# A nanobody against a helical face of dynein light chain

A tryptophan is the most distinctive residue of this site on the dynein light chain of *Stylonychia lemnae*. It lies in a helix among lysines and acidic residues, alongside another helix bearing valine, isoleucine and tyrosine. All structures and outcomes below come from computation, and none from an assay.

Target: MVDQPSLYKQKRQFSYYSKNVEQTAKNVISIYKKDNGDQEYEPLKAQDWTKKLATDITREIQNKKCLDETKFKLKVDVMILDKDSVGFHMSSSCLWDNEADGNISIQEDFESYYIIVSIFGFFRH

Starting nanobody: QVQLVESGGGLVQPGRSLRLSCAASGYTFSTLRRAWYRQAPGKQRELVASINFFGNRNYADSVKGRFTISRDNGKNTVYLQMNSLKPEDTAVYYCNVPVLDYWGQGTQVTVSS

Structure prediction before any mutation:
């Protein structure tokens, strides 16, 4: 018999859904890679590119019903980093619900750039 | 269950213009290339125009300078402006998302004097 408090608690945690969210985001990036794999990094277009890719990932997570939007808020951050530029470092620190909230991070390598995607999930109380 | 719907086709005289629209319902990734193909009777379907996320456009040689592809990601819509139409432009025009192999049902364009 499944312990109901344990299942109820799991469904209030982002980590319960995070594998599905991660795979969905990876699928979006994979389709993008298939469509634009040979595209050179274009710094003048990078701002618009990151905005649109973040939107595509967010919409796909919503469309696949990866988690319940009435229970979670999502934030998707996208960075595109030119491999030929100087180094870049980014860190995040969160004051949140350590059990309910969570994040995932994805890095995909392309020929001339990286894509880094961070997805944060916040439980709505 | 993306659905692509073309509109704007019709019968026109040579030298006139038409503007085709392709609206996507459901969701469509805003970063993906969109394209127009056409198929005349007895011929293979051929690429007419494509536009990628960066606004880079490709055209068939037969339409360069006369046709312009554009996109409005806010409306999830792609357009094909067809100027100086010729009888050889007569075909069914299809929009698609090539990487996903999603196709519309097509719209007829007939250029006849």
């Amino acid at each position: 018999m499944v312990d109901q408090p344990s299942l109820y608690k799991q469904k209030r945690q982002f980590s319960y859904y995070s594998k599905n969210v991660e795979q969905t985001a990876k699928n979006v990036i994979s389709i993008y890679k298939k469509d634009n794999g040979d595209q050179e990094y274009e710094p003048l277009k990078a701002q618009d590119w990151t905005k649109k890719l973040a939107t595509d990932i967010t919409r796909e997570i919503q469309n696949k019903k990866c988690l319940d939007e009435t229970k979670f808020k999502l934030k998707v951050d996208v960075m595109i980093l030119d491999k030929d530029s100087v180094g870049f470092h980014m860190s995040s620190s969160c004051l949140w619900d350590n059990e309910a909230d969570g994040n995932i991070s994805i890095q995909e390598d392309f020929e001339s750039y990286y894509i880094i995607v961070s997805i944060f999930g916040f439980f709505r109380h | 269950q993306v659905q692509l719907v073309e509109s704007g086709g019709g019968l026109v005289q040579p030298g006139r213009s038409l503007r085709l629209s392709c609206a996507a319902s459901g969701y469509t990734f805003s970063t993906l290339r969109r394209a127009w193909y056409r198929q005349a009777p007895g011929k293979q379907r051929e690429l007419v125009a494509s536009i990628n996320f960066f606004g880079n456009r490709n055209y068939a040689d037969s339409v360069k300078g006369r046709f312009t592809i554009s996109r409005d990601n806010g409306k999830n819509t792609v357009y094909l402006q067809m100027n100086s139409l010729k009888p050889e432009d007569t075909a069914v025009y299809y929009c698609n998302v090539p990487v996903l192999d999603y196709w519309g049902q097509g719209t007829q364009v007939t250029v006849s004097s």

Numbering is sequential along each chain and follows no antibody scheme. The tryptophan is target W49, met by F53 and F54 of the binder's CDR2. The binder's CDR1 runs across target V28, I31, Y32, D35 and D56, while CDR3 reaches I31, K34 and D35. Each step is made on, and compared with, the best design so far, called the reference.

## CDR3 and the aromatic residues

Under V99->I in CDR3, the first step, the predicted affinity does not move appreciably. The binder's valine rests against target K34 and D35, and isoleucine keeps these contacts while also reaching target I31. The position appears to have room for another carbon but little to gain from it, so V99 stays.

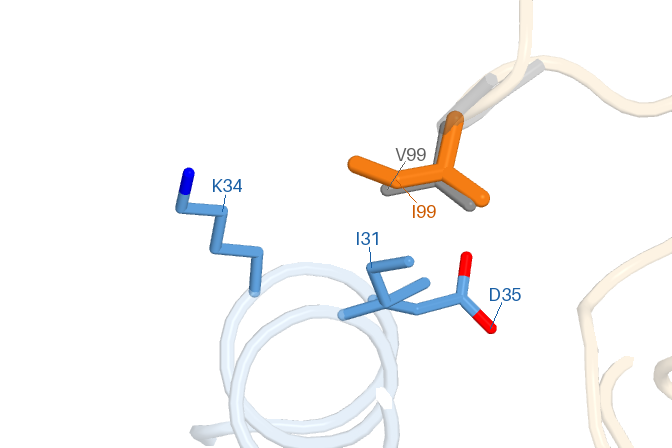
V99->I is shown beside target I31, K34 and D35, with the old side chain gray, the new one orange and target residues blue. Only one of the repeated predictions is pictured each time, with dashes for its possible hydrogen bonds; a bond that most other predictions lack is treated as absent in the text.

The second step evaluates Y27->G in CDR1 with F54->Y in CDR2, which together hurt predicted binding. In the reference, binder Y27 lies against target E60, and binder F54 sits among target Q39, E42, K45 and W49, with a backbone hydrogen bond to K45. The variant cannot be placed reliably, and either the missing ring or the added hydroxyl could be responsible.

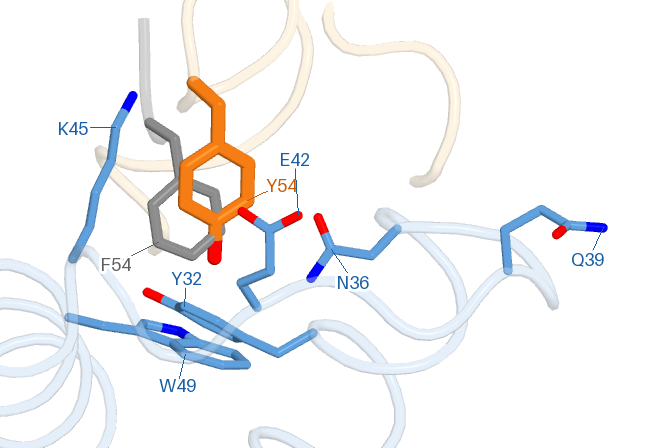
F54->Y is shown with target Y32, N36, Q39, E42, K45 and W49.

Once F54->Y is made alone, the binder is expected to grip the target more loosely than the reference does. Its placement is again uncertain. Tyrosine differs only by a hydroxyl, which suggests that the space by target W49 and K45 is either too tight for that group or offers it no suitable partner. F54 is retained.

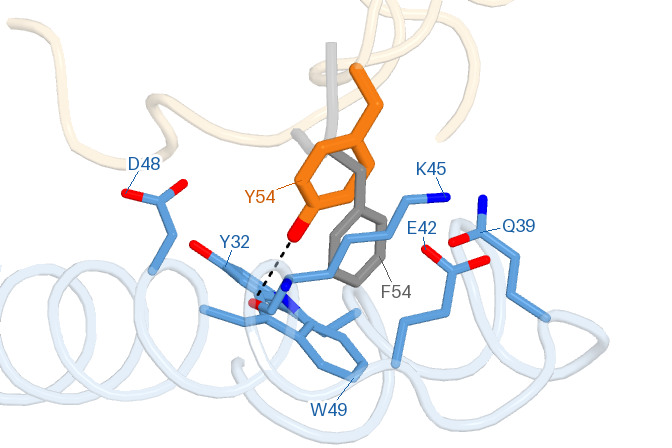
F54->Y is shown among target Y32, Q39, E42, K45, D48 and W49.

Under F29->G and S30->H in CDR1, with F53->Y in CDR2, the computed affinity falls sharply. Binder F29 had covered target V28, I31 and D56, binder S30 had hydrogen-bonded to D56, and binder F53 had touched target D48, W49 and K52. No dependable pose remains. Stripping the ring from a hydrophobic patch is a plausible cause, though the substitutions are not separated here.

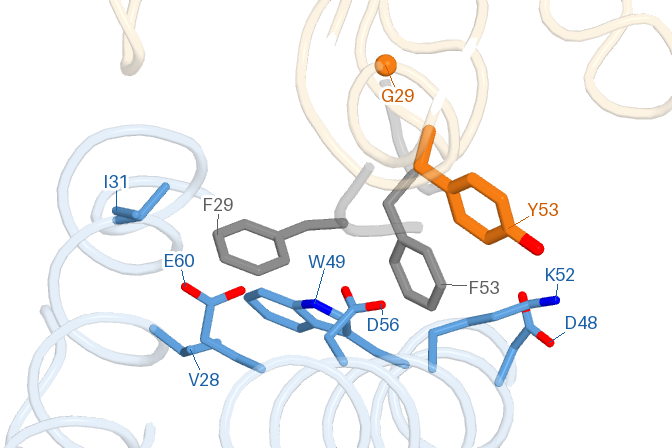
F53->Y and F29->G are shown with target V28, I31, D48, W49, K52, D56 and E60.

Evaluated by itself, F53->Y helps predicted binding and becomes the reference. The tyrosine lies against target D48 and hydrogen-bonds to it, giving up the phenylalanine's contacts with W49 and K52. Binder F54 also loses its contact with target E42 and its backbone bond to K45. Pairing a hydroxyl with a carboxylate apparently outweighs these losses, and the previous step's decline now points to its CDR1 substitutions.

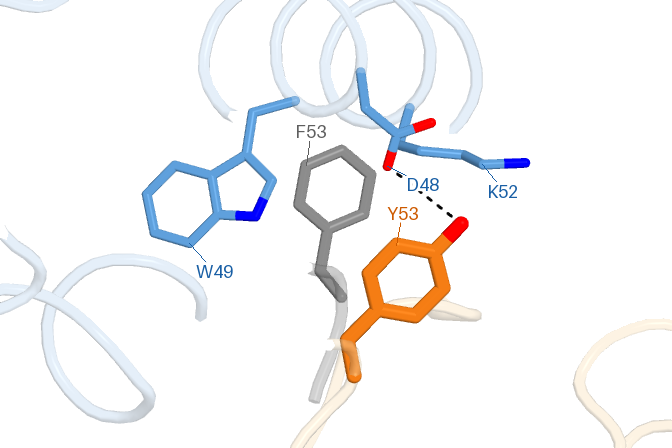
F53->Y is shown beside target D48, W49 and K52.

## The middle of CDR1 and the CDR2 turn

With T31->F and R34->M in CDR1 and R57->T in CDR2, the binder is predicted to hold the target less tightly than the reference does. Binder T31 hydrogen-bonds to target Y32 and touches K52, whereas phenylalanine contacts Y32, W49 and K52 without that bond. Neither binder position 34 nor 57 has a lasting target contact before or after. The ring may be too bulky, but removing the arginines could also matter indirectly.

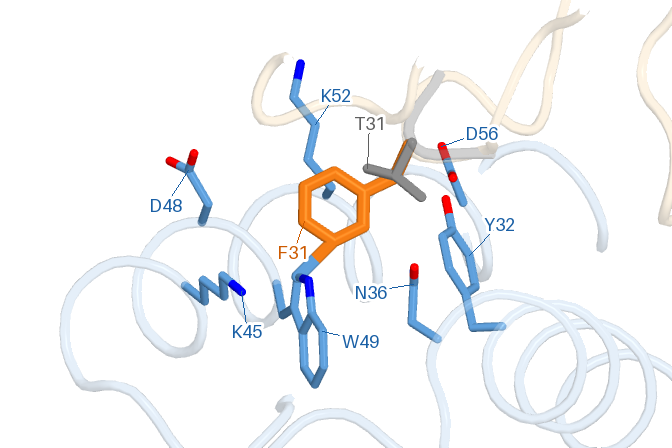
T31->F is shown with target Y32, N36, K45, D48, W49, K52 and D56.

Under L32->K and R33->L in CDR1, the modelled affinity drops steeply. Binder L32 normally sits against target I31 and D35, while binder R33 hydrogen-bonds to D35 through backbone atoms. The variant has no trustworthy placement. Despite the nearby aspartate, a lysine may be a poor replacement for a hydrophobic side chain here, although the loss of the arginine may contribute.

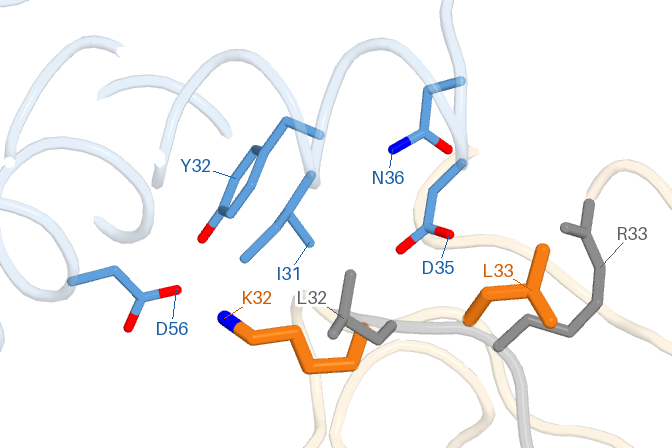
L32->K and R33->L are shown with target I31, Y32, D35, N36 and D56.

The next step evaluates Y27->V in CDR1 with Y53->K in CDR2, a pair that badly hurts predicted binding. Binder Y27 only grazes target R59 in this reference, whereas binder Y53 supplies the hydrogen bond to target D48. Lysine could in principle pair with that aspartate, but it lacks a ring and may be repelled by target K52. With the pose uncertain and both residues changed, this remains conjecture.

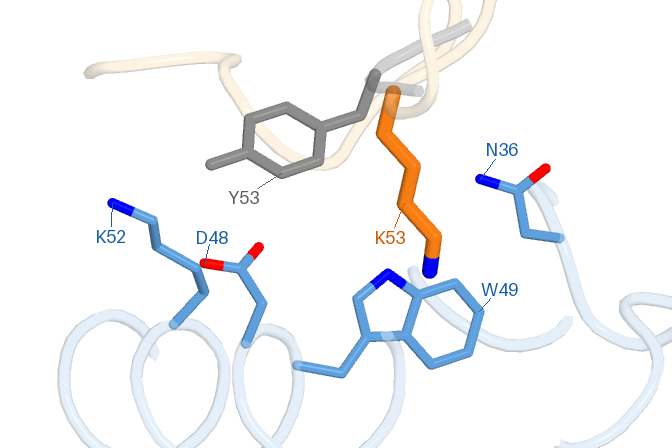
Y53->K is laid onto the earlier design's pose beside target N36, D48, W49 and K52.

Once G55->D is made in CDR2, the binder is expected to grip about as tightly as the reference does. Neither glycine nor aspartate engages the target consistently, although binder F54 regains its backbone hydrogen bond to target K45. The charge seems tolerated but unused, and the substitution is not carried forward from this step.

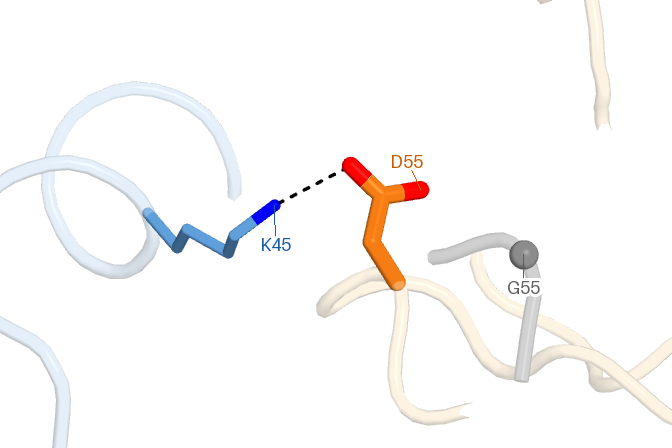
G55->D is shown near target K45.

Under T31->I in CDR1 and F54->Y in CDR2, the predicted affinity moves far downward. Isoleucine cannot make the threonine's hydroxyl bond to target Y32, and the tyrosine alters a ring that rests on target K45 and W49. The resulting pose is unreliable. F54->Y was already unfavorable alone, so the isoleucine's share is unclear.

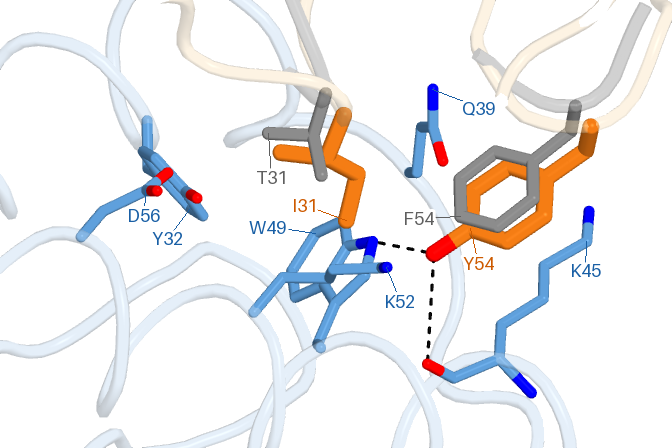
T31->I and F54->Y are shown with target Y32, Q39, K45, W49, K52 and D56.

Evaluated together, F29->A and T31->G in CDR1 and N52->Y in CDR2 greatly weaken computed binding. The reference sets binder F29 against target V28, I31, D56 and E60 and binder T31 against target Y32 and K52, while binder N52 just brushes target N36 and Q39. The variant's placement is unresolved. Shrinking both CDR1 side chains probably leaves the helices poorly covered, and the tyrosine's own effect cannot be read.

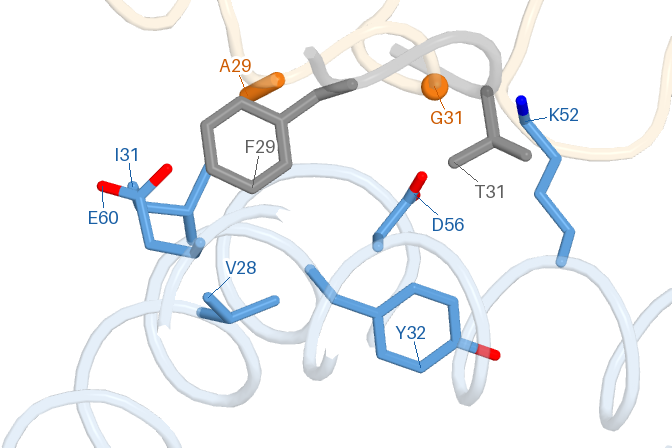
T31->G and F29->A are shown with target V28, I31, Y32, K52, D56 and E60.

## The surface around target I31

With F29->V and L32->V in CDR1 and Y53->D in CDR2, the modelled grip is far looser than that of the reference. Both valines shorten side chains that reached target I31, and the aspartate puts a negative charge where tyrosine bonded to target D48. Lost packing and charge repulsion are both plausible, but no reliable structure distinguishes them.

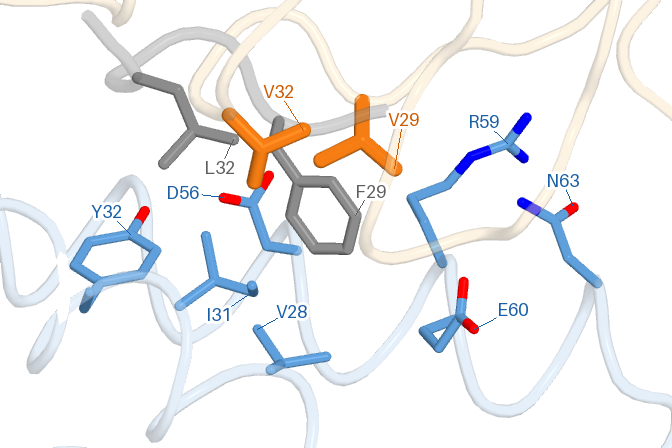
F29->V and L32->V are shown with target V28, I31, Y32, D56, R59, E60 and N63.

Under L32->Q alone, the predicted affinity falls steeply. A polar amide replaces the branched hydrocarbon that lay against target I31 and D35, and the binder no longer settles into a credible pose. This isolated substitution suggests that CDR1 depends heavily on the leucine.

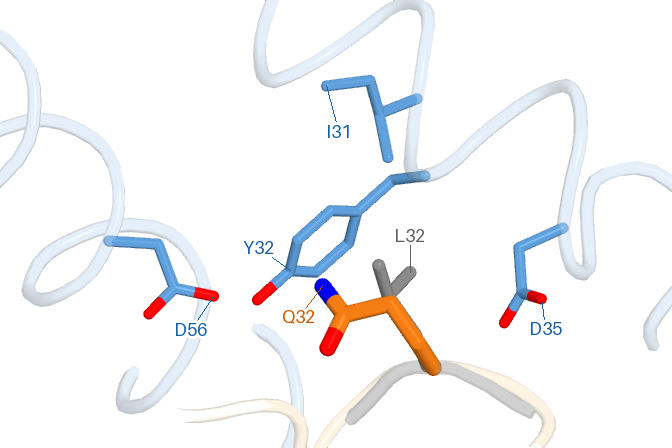
L32->Q is laid onto the earlier design's pose beside target I31, Y32, D35 and D56.

The following step evaluates S30->G in CDR1 with L100->Y in CDR3, which severely hurt predicted binding. Binder S30 now makes only glancing contact with target K52 and D56, and binder L100 leans on target I31. Glycine might loosen the loop, or tyrosine might crowd the isoleucine. The variant's pose is too uncertain to decide between these readings.

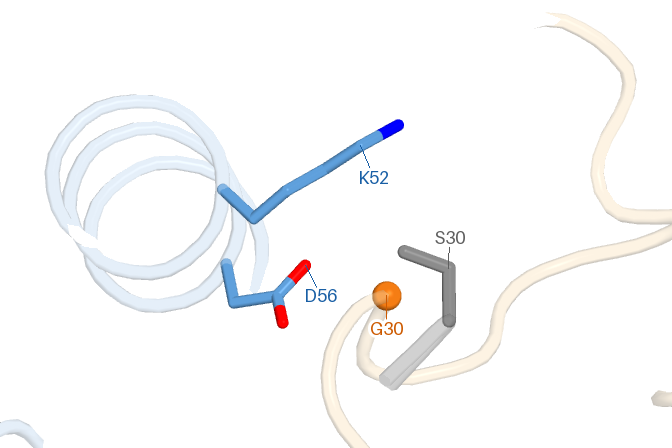
S30->G is shown near target K52 and D56.

Once L32->M is made, the binder is expected to grip far more loosely than the reference does, again without a dependable pose. Methionine is hydrophobic and close to leucine in size, but unbranched and more flexible. Taken with the lysine, valine and glutamine variants, this suggests that the surface at target I31 and D35 requires leucine's particular shape. The reference still differs from the start only by F53->Y.

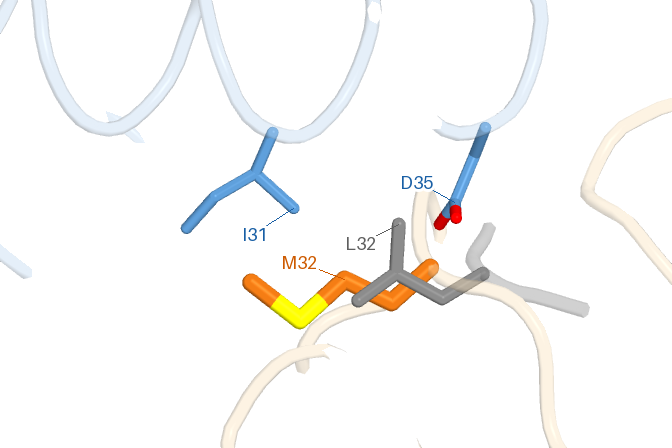
L32->M is shown beside target I31 and D35.

## The flanks of CDR2 and the start of CDR1

Under T31->A in CDR1, with N52->Y and G55->D in CDR2, the computed affinity rises sharply, and this variant becomes the reference. The alanine gives up the hydrogen bond to target Y32 but stays against Y32 and K52. Binder Y52 rests on target Q39, which the asparagine scarcely reached, and binder D55 forms a salt bridge with target K45. Binder F54 also gains contact with target E42 and Y113.

A smaller residue at binder position 31 may let CDR2 seat more closely. No single substitution can be credited, however: G55->D was neutral alone, and N52->Y earlier appeared in a much weaker variant.

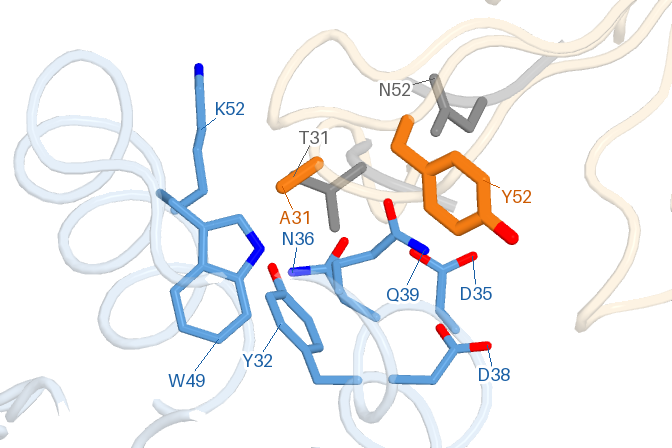
T31->A and N52->Y are shown with target Y32, D35, N36, D38, Q39, W49 and K52.

Evaluated as a group, Y53->A, F54->Y and D55->G in CDR2 do great harm to predicted binding. They remove the side chains that bond to target D48 and K45, and add a hydroxyl to the ring enclosed by target Y41, E42, K45, W49 and Y113. The variant cannot be positioned with confidence, probably because much of this loop's hold is disturbed at once.

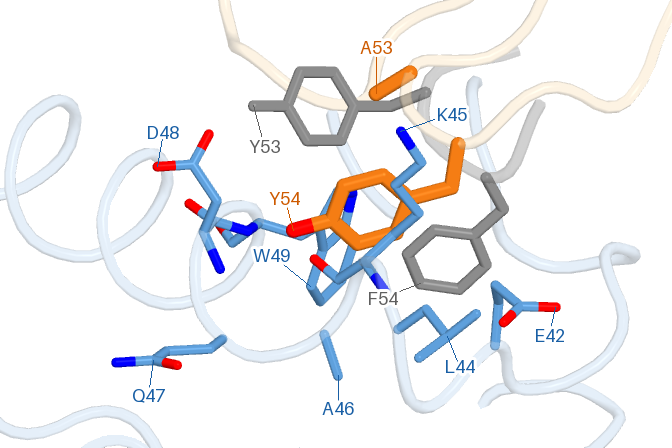
F54->Y and Y53->A are laid onto the earlier design's pose with target E42, L44, K45, A46, Q47, D48 and W49.

Once G26->F and F29->W are made in CDR1, the binder is predicted to grip more tightly than the reference does, and both are carried forward. The tryptophan keeps the contacts with target V28, I31, D56 and E60, extends to target Y32, and makes a backbone hydrogen bond to D56. Binder position 26 has no persistent target contact as either residue. The larger ring is thus the likelier contributor, though an effect of F26 on loop shape is possible.

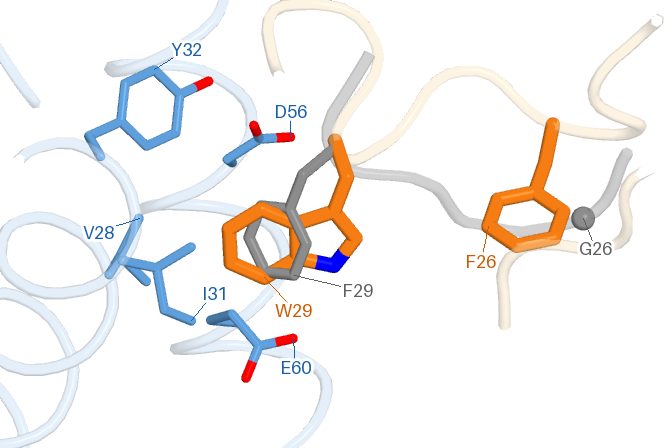
F29->W and G26->F are shown with target V28, I31, Y32, D56 and E60.

Under W29->S, S30->D and R33->K in CDR1, the modelled affinity declines greatly, and the variant is not retained. Serine cannot cover the tryptophan's patch, and aspartate brings a negative charge near target D56, where binder S30 only skimmed target K52. Lysine could in principle preserve the backbone bond from binder R33 to target D35. Without a reliable pose, the loss of the ring is only the most likely explanation.

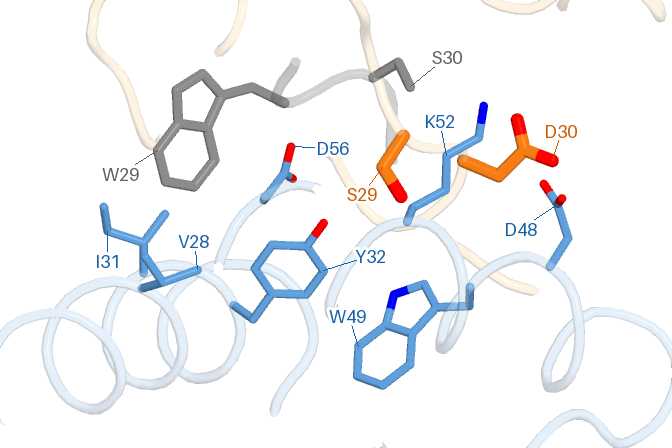
W29->S and S30->D are laid onto the earlier design's pose with target V28, I31, Y32, D48, W49, K52 and D56.

## The resulting interface

The best design overall carries G26->F, F29->W, T31->A, N52->Y, F53->Y and G55->D. It is predicted to bind far better than the starting nanobody, with a confidently modelled interface that also has binder T28 against target R59 and binder N56 hydrogen-bonded to target Q39.

Final nanobody: QVQLVESGGGLVQPGRSLRLSCAASFYTWSALRRAWYRQAPGKQRELVASIYYFDNRNYADSVKGRFTISRDNGKNTVYLQMNSLKPEDTAVYYCNVPVLDYWGQGTQVTVSS

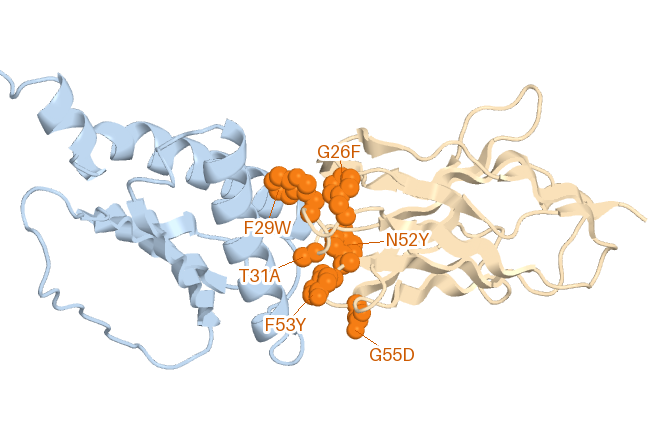
The whole final complex is shown with the target pale blue, the binder pale orange and the side chains that differ from the start as orange spheres.

In CDR1, the predictions favor a large aromatic residue at binder position 29, over target V28, I31 and Y32, and leucine at position 32, against target I31 and D35. Alanine is accommodated at position 31, and R33 maintains a backbone bond to target D35. In CDR3, valine or isoleucine serves at position 99, beside the retained L100.

In CDR2, they favor tyrosine at binder position 53 to bond with target D48, and phenylalanine at 54 against target W49 and K45. Tyrosine at 52 and aspartate at 55, facing target Q39 and K45, are supported only in combination with alanine at 31.

The clearest changes to avoid are replacing binder L32, even with methionine, and adding a hydroxyl to F54. On the weaker evidence of combined substitutions, the predictions also disfavor small residues at binder position 29, bulky ones at 31, and loss of the aromatic ring at 53.